A tryptophan just ahead of the two active-site cysteines is the landmark of this site on a Paenibacillus thioredoxin, a thiol reductase. Around it lie small hydrophobic side chains, loop backbone and charges of both signs.

Target sequence: MKKLSSASEFEREIQGDQTAVVKFYADWCPDCKRLDQHFGQIISEYPTFNFYDVNVEELVDVAEGQDVRGIPSLLVFRNGQKVAHLHSANLKTPQQARDFLNTL

Starting binder, a 79-residue minibinder: NERRERLRRFREFLRREAEFIEEVLRRHRDLLSDREIRFARWVIRAIEEQQPDEEDIEIYAESLRKYRRRLERIIRERQ

Computed backbone of the complex, before any changes:
């Protein structure tokens, strides 16, 4: 899983036709830390998806522009288009992440 | 009961933290970078949207206290 360090990098990585799954997080977020304990396994379950991290504090313009209102959030892109958005209220357990990814 | 009272105190704490950040944006905006201003505004909205479980209240509160201390340091050092 690759951490995106700039808005330019974010814009480049979401342009491909492969499914890009972007996890928005912050270092102080307890739900984010709990999800991280399981996310390596989740990534291995979807080998055709490209997974990325965005730290909201570092890239606040990206989070704001994509309507990220809480963390963690999973946003999914294909060909530069956001095709799915899992809000933090519905991302409390690893199974909720799996259920969401299975719809893709 | 004690659980209900703890949640009430936490919600009041959140309100006070949001008000503090708003006051920083009103009185000390010139001491903050554009990114710091945008993040401060993002935090205010996140406070309104986050619904931490009861077991996470203290961790979330400590995170906001750290952020407040960071803003206080910025104001003190950049004035």
């Amino acid at each position: 899983m690759k951490k995106l360090s700039s808005a330019s990098e974010f814009e480049r990585e979401i342009q491909g036709d492969q499914t890009a799954v972007v996890k928005f997080y912050a270092d102080w977020c307890p739900d984010c830390k709990r999800l991280d304990q399981h996310f390596g396994q989740i990534i291995s379950e979807y080998p055709t998806f490209n997974f990325y991290d965005v730290n909201v504090e570092e890239l606040v313009d990206v989070a704001e522009g994509q309507d990220v209102r809480g963390i963690p959030s999973l946003l999914v892109f294909r060909n530069g288009q956001k095709v799915a958005h899992l809000h933090s209220a519905n991302l409390k357990t690893p199974q909720q992440a799996r259920d969401f990814l299975n719809t893709l | 009961n004690e659980r209900r009272e703890r949640l009430r105190r936490f919600r009041e704490f959140l309100r006070r933290e949001a008000e503090f950040i708003e006051e920083v944006l009103r009185r000390h905006r010139d001491l903050l970078s554009d990114r710091e201003i945008r993040f401060a505004r993002w935090v205010i909205r996140a406070i309104e949207e986050q619904q931490p479980d009861e077991e996470d209240i203290e961790i979330y509160a400590e995170s906001l206290r750290k952020y407040r201390r960071r803003l206080e340091r910025i104001i003190r050092e950049r004035q």

Nothing here is measured: every structure and outcome is a computed prediction.

The binder starts with helix 2 against the target's Val60 and Arg69, and helix 3 against that tryptophan, Trp28, and nearby Pro30. Each trial mutates the template, meaning the best design so far. Mutated residues always belong to the binder, and the partners they touch belong to the target.

## Trial 1: Asp53Arg

Asp53, in a binder loop, has no steady target contact. Can the Asp53Arg variant out-bind the template?

Prediction: Yes, it can, by a wide margin, and it becomes the template. Arg53 forms a salt bridge with target Asp31, hydrogen-bonds to the Lys92 backbone and lies against Arg34 despite their like charges. The binder's Arg45, Gln50 and Gln51 also gain contacts. Arginine's reach and positive charge probably anchor this loop.

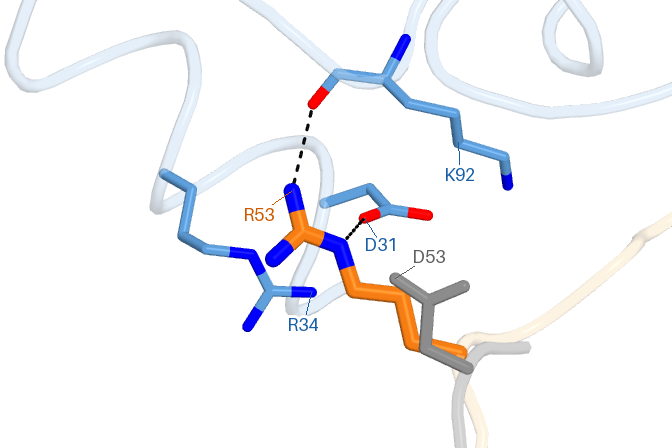
Asp53Arg with target Asp31, Arg34 and Lys92; close-ups show the old side chain in gray, the new one in orange and target residues in blue. Dashes in these pictures mark polar contacts in a single prediction; the description keeps to bonds found in a majority of the models.

## Trial 2: Arg70Ile

Arg70, on helix 3, makes a salt bridge with target Glu57. Does Arg70Ile sacrifice binding strength?

Prediction: No, strength is roughly preserved, and the template stays. Ile70 finds no lasting partner, so the bridge seems dispensable, perhaps because water competes for both charges.

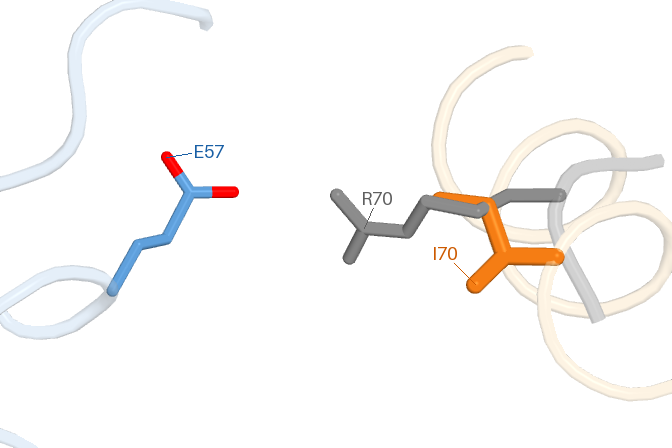
Arg70Ile with target Glu57.

## Trial 3: Arg35Lys, Ile59Thr

Arg35 only grazes target Glu57, Glu58 and Val60, while Ile59 rests on Pro30. Would the binder bind better or worse after Arg35Lys and Ile59Thr?

Prediction: Better, and both mutations are kept. Lys35 settles against Glu58 and hydrogen-bonds to its backbone, while Thr59 still touches Pro30. The new hydrogen bond may help, but the two effects cannot be separated.

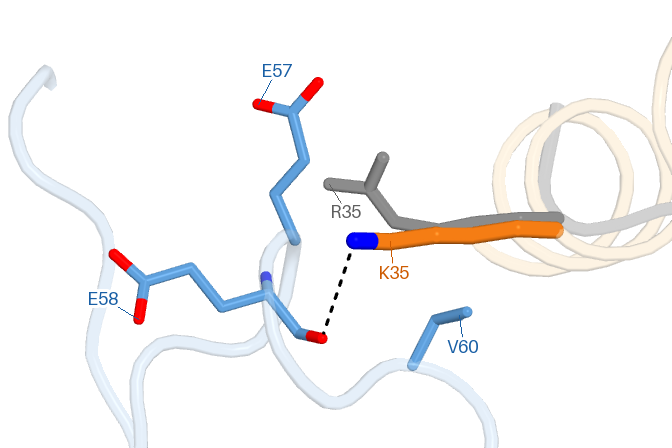
Arg35Lys with target Glu57, Glu58 and Val60.

## Trial 4: Arg45Leu, Glu49Leu

On helix 2, Arg45 sits near the like charge of target Arg69, and Glu49 leans against that same residue. Are Arg45Leu and Glu49Leu together positive, negative or null for affinity?

Prediction: Strongly negative, most likely, so the template stands. Both leucines touch Arg69, but binder Gln50 loses its packing against Ile71. Arg69 may need a polar neighbor, and leucine offers neither a countercharge nor a side-chain hydrogen bond.

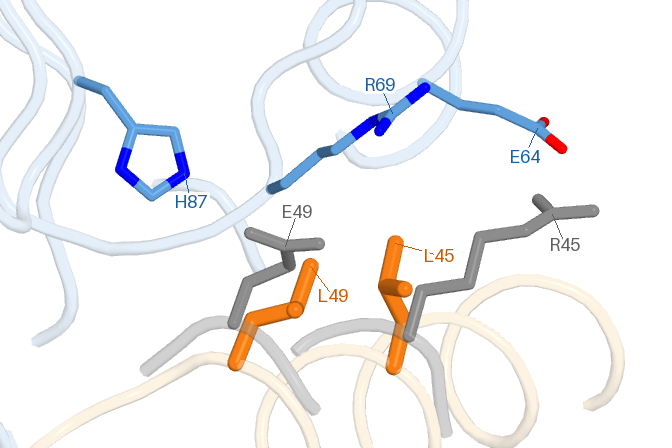
Arg45Leu and Glu49Leu with target Glu64, Arg69 and His87.

## Trial 5: Ser63Ala

Ser63, on helix 3, lies against target Trp28. Can the Ser63Ala variant bind more tightly than the template?

Prediction: Yes, it can, and it takes over as template. Ala63 keeps the Trp28 contact, although binder Lys35 no longer packs against Glu58 and binder Arg70 loses its salt bridge. Alanine plausibly suits both the helix and the nonpolar ring better than serine.

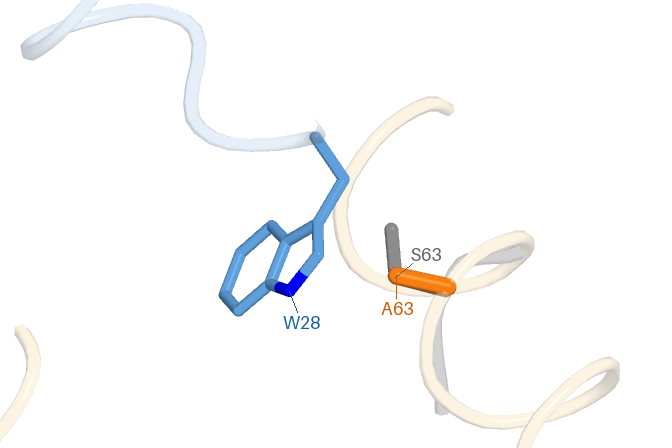
Ser63Ala with target Trp28.

## Trial 6: Leu7Tyr, Ala46Phe, Ile47Tyr, Arg70Glu

Ala46 just brushes target Arg69, and Leu7, Ile47 and Arg70 have no steady target partners. Do Leu7Tyr, Ala46Phe, Ile47Tyr and Arg70Glu sacrifice binding strength?

Prediction: No, strength improves, and all four carry forward. Phe46 reaches target Trp28, Gly70 and Ile71, Tyr47 skims Trp28, and Tyr7 and Glu70 remain unengaged. Binder Gln50 moves its hydrogen bond from the Ile71 backbone to that of Arg69, while binder Trp42 and Gln51 lose contacts. Phe46 may fill a hydrophobic gap, though this trial alone cannot credit it.

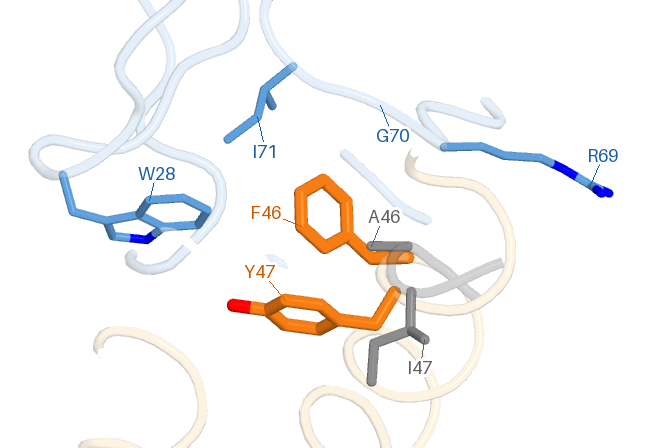
Ala46Phe and Ile47Tyr with target Trp28, Arg69, Gly70 and Ile71.

## Trial 7: Phe46Leu

Phe46 spans target Trp28, Gly70 and Ile71. Would binding be better or worse after Phe46Leu?

Prediction: Worse, apparently, so phenylalanine stays. Leu46 holds Gly70 and Ile71 but misses Trp28, and binder Gln50 and Gln51 regain their earlier backbone hydrogen bonds. This lone mutation suggests that hydrophobicity is not enough: the side chain should span the whole patch.

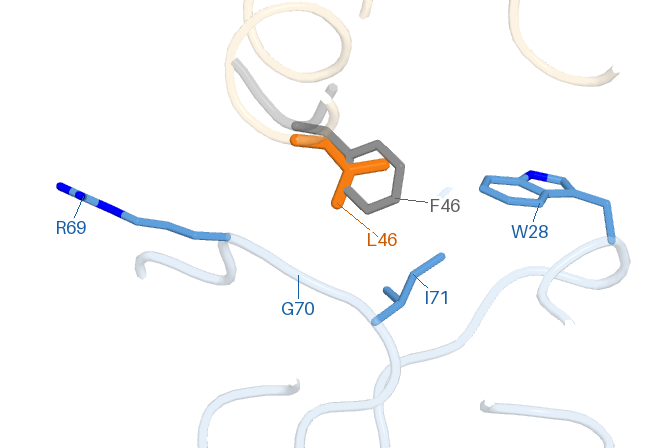
Phe46Leu with target Trp28, Arg69, Gly70 and Ile71.

## Trial 8: Arg45Lys, Phe46Gln, Glu55Asp

Arg45 lies along target Arg69, Phe46 covers the patch beside Trp28, and Glu55 forms a salt bridge with Arg34. How do Arg45Lys, Phe46Gln and Glu55Asp rate for affinity: positive, negative or null?

Prediction: Heavily negative, most likely, and none is kept. Lys45 and Gln46 make only glancing contacts, and the shorter Asp55 loses Arg34. Weaker packing and the missing bridge could both contribute.

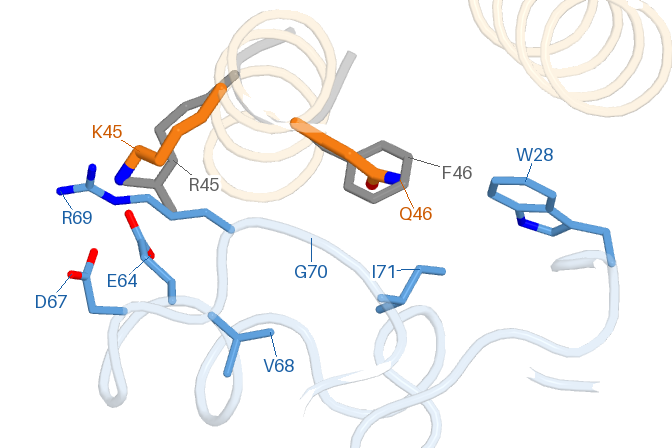
Phe46Gln and Arg45Lys with target residues including Trp28, Arg69, Gly70 and Ile71.

## Trial 9: Arg38Tyr, Arg53Asp, Asp56Met, Thr59Val

Arg38 pairs with target Asp61 and Glu64, Arg53 with Asp31, and Asp56 with Arg34. Asp56 and Thr59 also touch Pro30. Can a variant with Arg38Tyr, Arg53Asp, Asp56Met and Thr59Val out-bind the template?

Prediction: No, it falls far short and is set aside. It has no reliable modelled pose from which to read contacts. Removing so much charge pairing is a plausible cause.

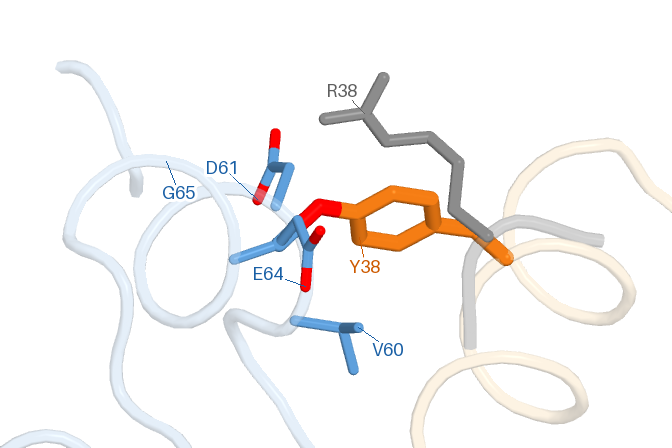
Arg38Tyr with target Val60, Asp61, Glu64 and Gly65.

## Trial 10: Lys35Arg, Phe46Ala, Arg53Asp, Thr59Val

Lys35 bonds to the target's Glu58 backbone, Phe46 meets Trp28, Arg53 pairs with Asp31, and Thr59 touches Pro30. Do Lys35Arg, Phe46Ala, Arg53Asp and Thr59Val cost binding strength?

Prediction: Yes, a great deal is sacrificed, and the template holds. Arg35 and Ala46 hardly reach the target, while Val59 keeps Pro30. Asp53 bridges to Arg34 but also sits near negative Asp31. The changes at 46 and 53 are likely contributors, given trials 1 and 7.

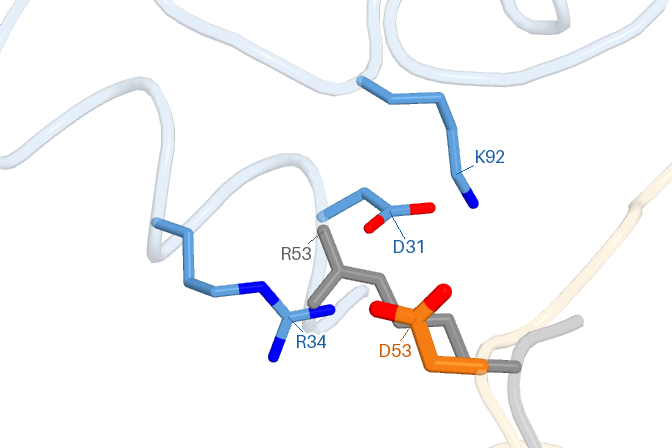
Arg53Asp with target Asp31, Arg34 and Lys92.

## Trial 11: Glu49Tyr, Asp56Glu, Tyr60Arg, Ala63Lys

Glu49 and Asp56 form salt bridges with target Arg69 and Arg34, respectively. Tyr60 rests on Trp28 and Pro30, and Ala63 on Trp28. Would the binder fare better or worse after Glu49Tyr, Asp56Glu, Tyr60Arg and Ala63Lys?

Prediction: Much worse, apparently, leaving the template unchanged. The variant cannot be placed with confidence. Long, charged side chains may fit poorly against Trp28, but no single mutation can be blamed.

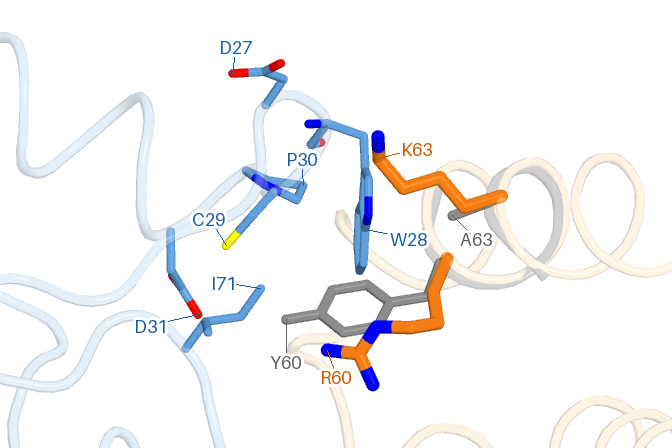
Ala63Lys and Tyr60Arg, with the variant laid onto the earlier design's pose, near target residues including Trp28, Pro30 and Asp31.

## Trial 12: Lys35Phe, Glu55Gln, Tyr60Phe

Lys35 touches target Glu58 and Val60, Glu55 pairs with Arg34, and Tyr60 covers Trp28 and Pro30. Are Lys35Phe, Glu55Gln and Tyr60Phe positive, negative or null for affinity?

Prediction: Sharply negative, most likely, and all are dropped. Phe35 lies on Val60 and Asp61 without the backbone hydrogen bond, Gln55 scarcely meets Arg34, and Phe60 retains only Trp28. The new packing seems unable to repay the lost polar contacts.

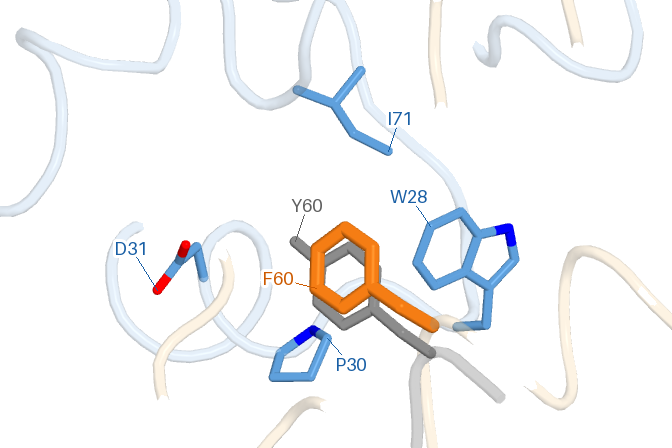
Tyr60Phe with target Trp28, Pro30, Asp31 and Ile71.

## Trial 13: Glu22Arg, Phe39Leu, Gln51Ile

Phe39 sits against target Glu57 and Val60, while Glu22 and Gln51 make no steady target contact. Can the variant with Glu22Arg, Phe39Leu and Gln51Ile out-bind the template?

Prediction: Yes, it can, and it becomes the template. Leu39 touches only Val60, and Arg22 and Ile51 stay unengaged. Binder Gln50 trades its Arg69 hydrogen bond for bonds to Ser88 and the Ile71 backbone, while binder Arg38 loses its Asp61 bridge. A better-seated loop may help, but the mutated residues' own contacts do not explain the gain.

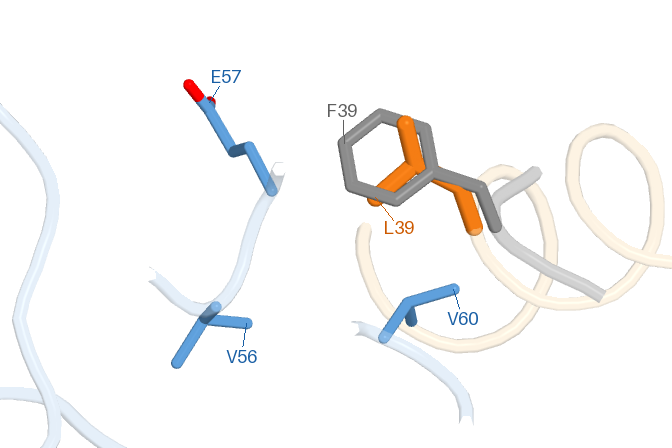
Phe39Leu with target Val56, Glu57 and Val60.

## Trial 14: Glu55Lys

Glu55, on helix 3, makes a salt bridge with target Arg34. Does Glu55Lys give up binding strength?

Prediction: Yes, the sacrifice is large, so glutamate stays. Lys55 has no steady partner, as might be expected of a positive charge near arginine. The bridge probably matters, since the variants with aspartate or glutamine here also lose it and also fare badly.

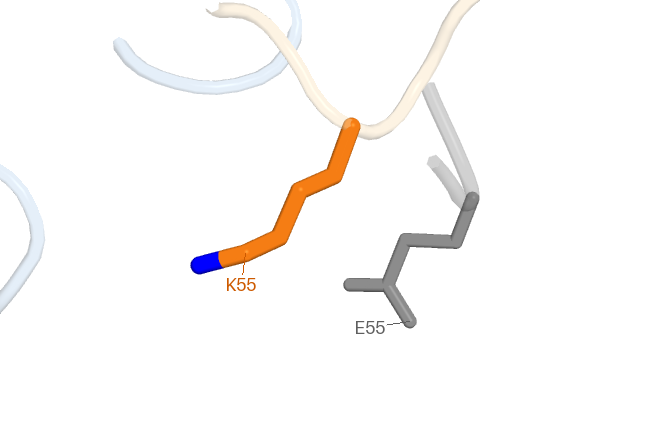
Glu55Lys, with the old binder laid onto the new pose and no target residue close enough to be drawn.

## Trial 15: Arg53Leu, Tyr60Phe

Arg53 engages target Asp31, Arg34 and Lys92, and Tyr60 lies over Trp28 and Pro30. Would binding be better or worse after Arg53Leu and Tyr60Phe?

Prediction: Worse, apparently, and neither is adopted. Phe60 keeps both partners, but Leu53 merely brushes Arg34, and binder Gln50 loses its bond to Ile71. Losing arginine's polar contacts is the likelier cause, though the tyrosine hydroxyl is not tested separately.

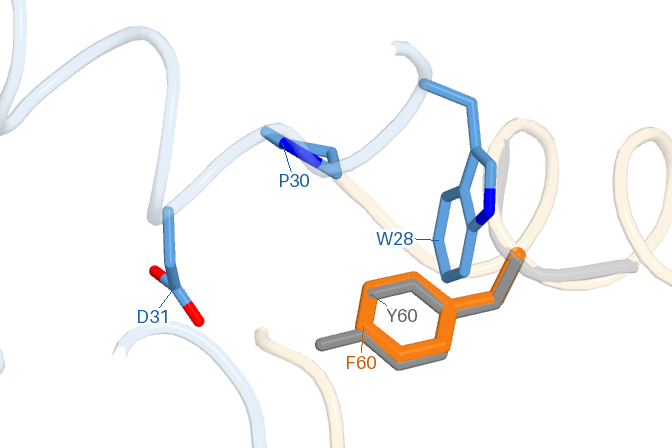
Tyr60Phe with target Trp28, Pro30 and Asp31.

## Trial 16: Lys35Pro, Phe46His, Tyr60Arg

Lys35 hydrogen-bonds to the target's Glu58 backbone, while Phe46 and Tyr60 both press on Trp28. Rate Lys35Pro, Phe46His and Tyr60Arg for affinity: positive, negative or null?

Prediction: Strongly negative, most likely, so the template remains. Pro35 loses the hydrogen bond, His46 keeps Trp28 but not Gly70 or Ile71, and Arg60 only skims Trp28. Thinner hydrophobic contact probably hurts, and proline may also disturb helix 2.

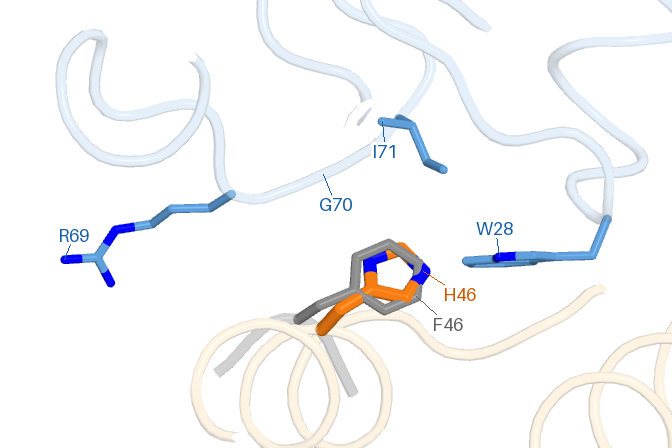
Phe46His with target Trp28, Arg69, Gly70 and Ile71.

## Trial 17: Gln50Met, Glu55Gln, Asp56Glu, Tyr60Phe

Gln50 hydrogen-bonds to target Ile71 and Ser88, Glu55 and Asp56 both pair with Arg34, and Tyr60 touches Trp28 and Pro30. Can a variant with Gln50Met, Glu55Gln, Asp56Glu and Tyr60Phe bind more tightly than the template?

Prediction: No, it falls far behind and is discarded. No dependable pose emerges. Losing the amide at 50 and the charge at 55 could explain this, though the causes remain entangled.

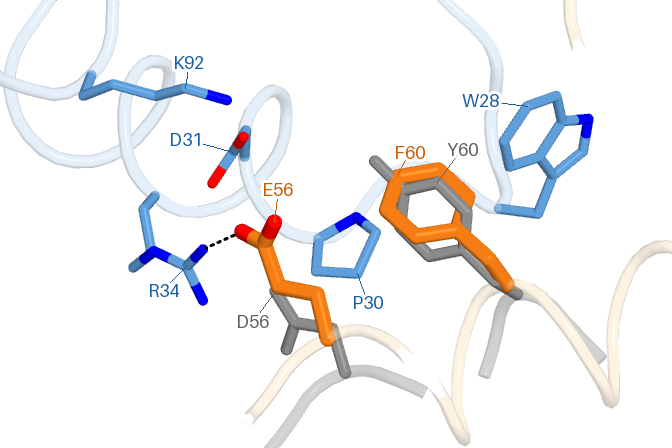
Asp56Glu and Tyr60Phe with target Trp28, Pro30, Asp31, Arg34 and Lys92.

## Trial 18: Arg45Gln

Arg45 forms a salt bridge with target Asp67 and lies against like-charged Arg69. Does Arg45Gln sacrifice binding strength?

Prediction: No, strength is about the same, and the template keeps arginine. Gln45 gives up Asp67 but stays against Arg69, hydrogen-bonding to its backbone and side chain. Those bonds and the relief of repulsion may offset the lost bridge.

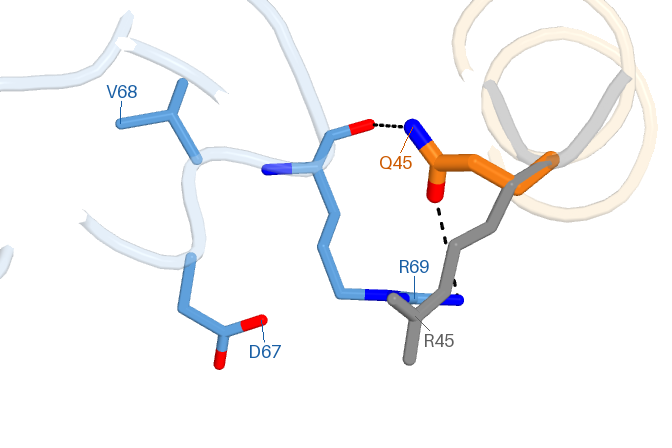
Arg45Gln with target Asp67, Val68 and Arg69.

## What this target wants

The best design overall comes from trial 13. It has a confidently modelled interface and is predicted to bind far better than the start.

Final binder: NERRERYRRFREFLRREAEFIREVLRRHRDLLSDKEIRLARWVIRFYEEQIPREEDIETYAEALRKYRRELERIIRERQ

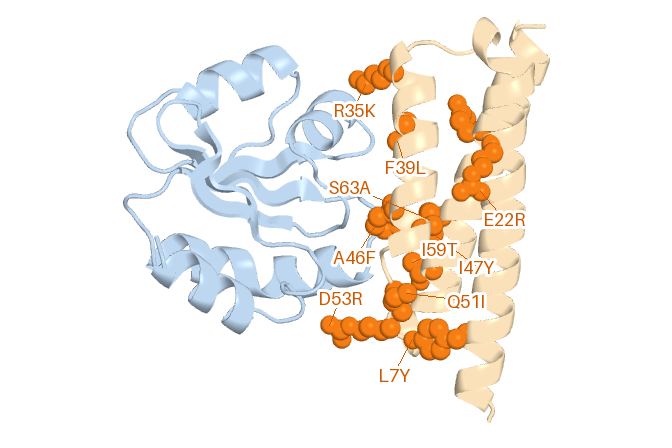
The whole final complex, with the target in pale blue, the binder in pale orange and side chains that differ from the start as orange spheres.

The predictions favor nonpolar cover around target Trp28 and Pro30: phenylalanine at binder position 46, alanine at 63 and an aromatic ring at 60, with Thr59 alongside. Binder Leu39 and Trp42 cover target Val60, although Trp42 is never varied.

Among polar contacts, the clearest predicted preferences are arginine at binder position 53, facing target Asp31, and glutamate at 55, facing Arg34. The binder's Lys35, Arg38, Glu49, Gln50 and Asp56 add hydrogen bonds and salt bridges, but are only tested in combinations. Position 45 accepts arginine or glutamine, and the salt bridge from 70 appears expendable.

The predictions argue against shrinking Phe46, removing Arg53 or reversing the charge at 55. With less certainty, they also disfavor paired leucines against target Arg69 and long, charged side chains against Trp28.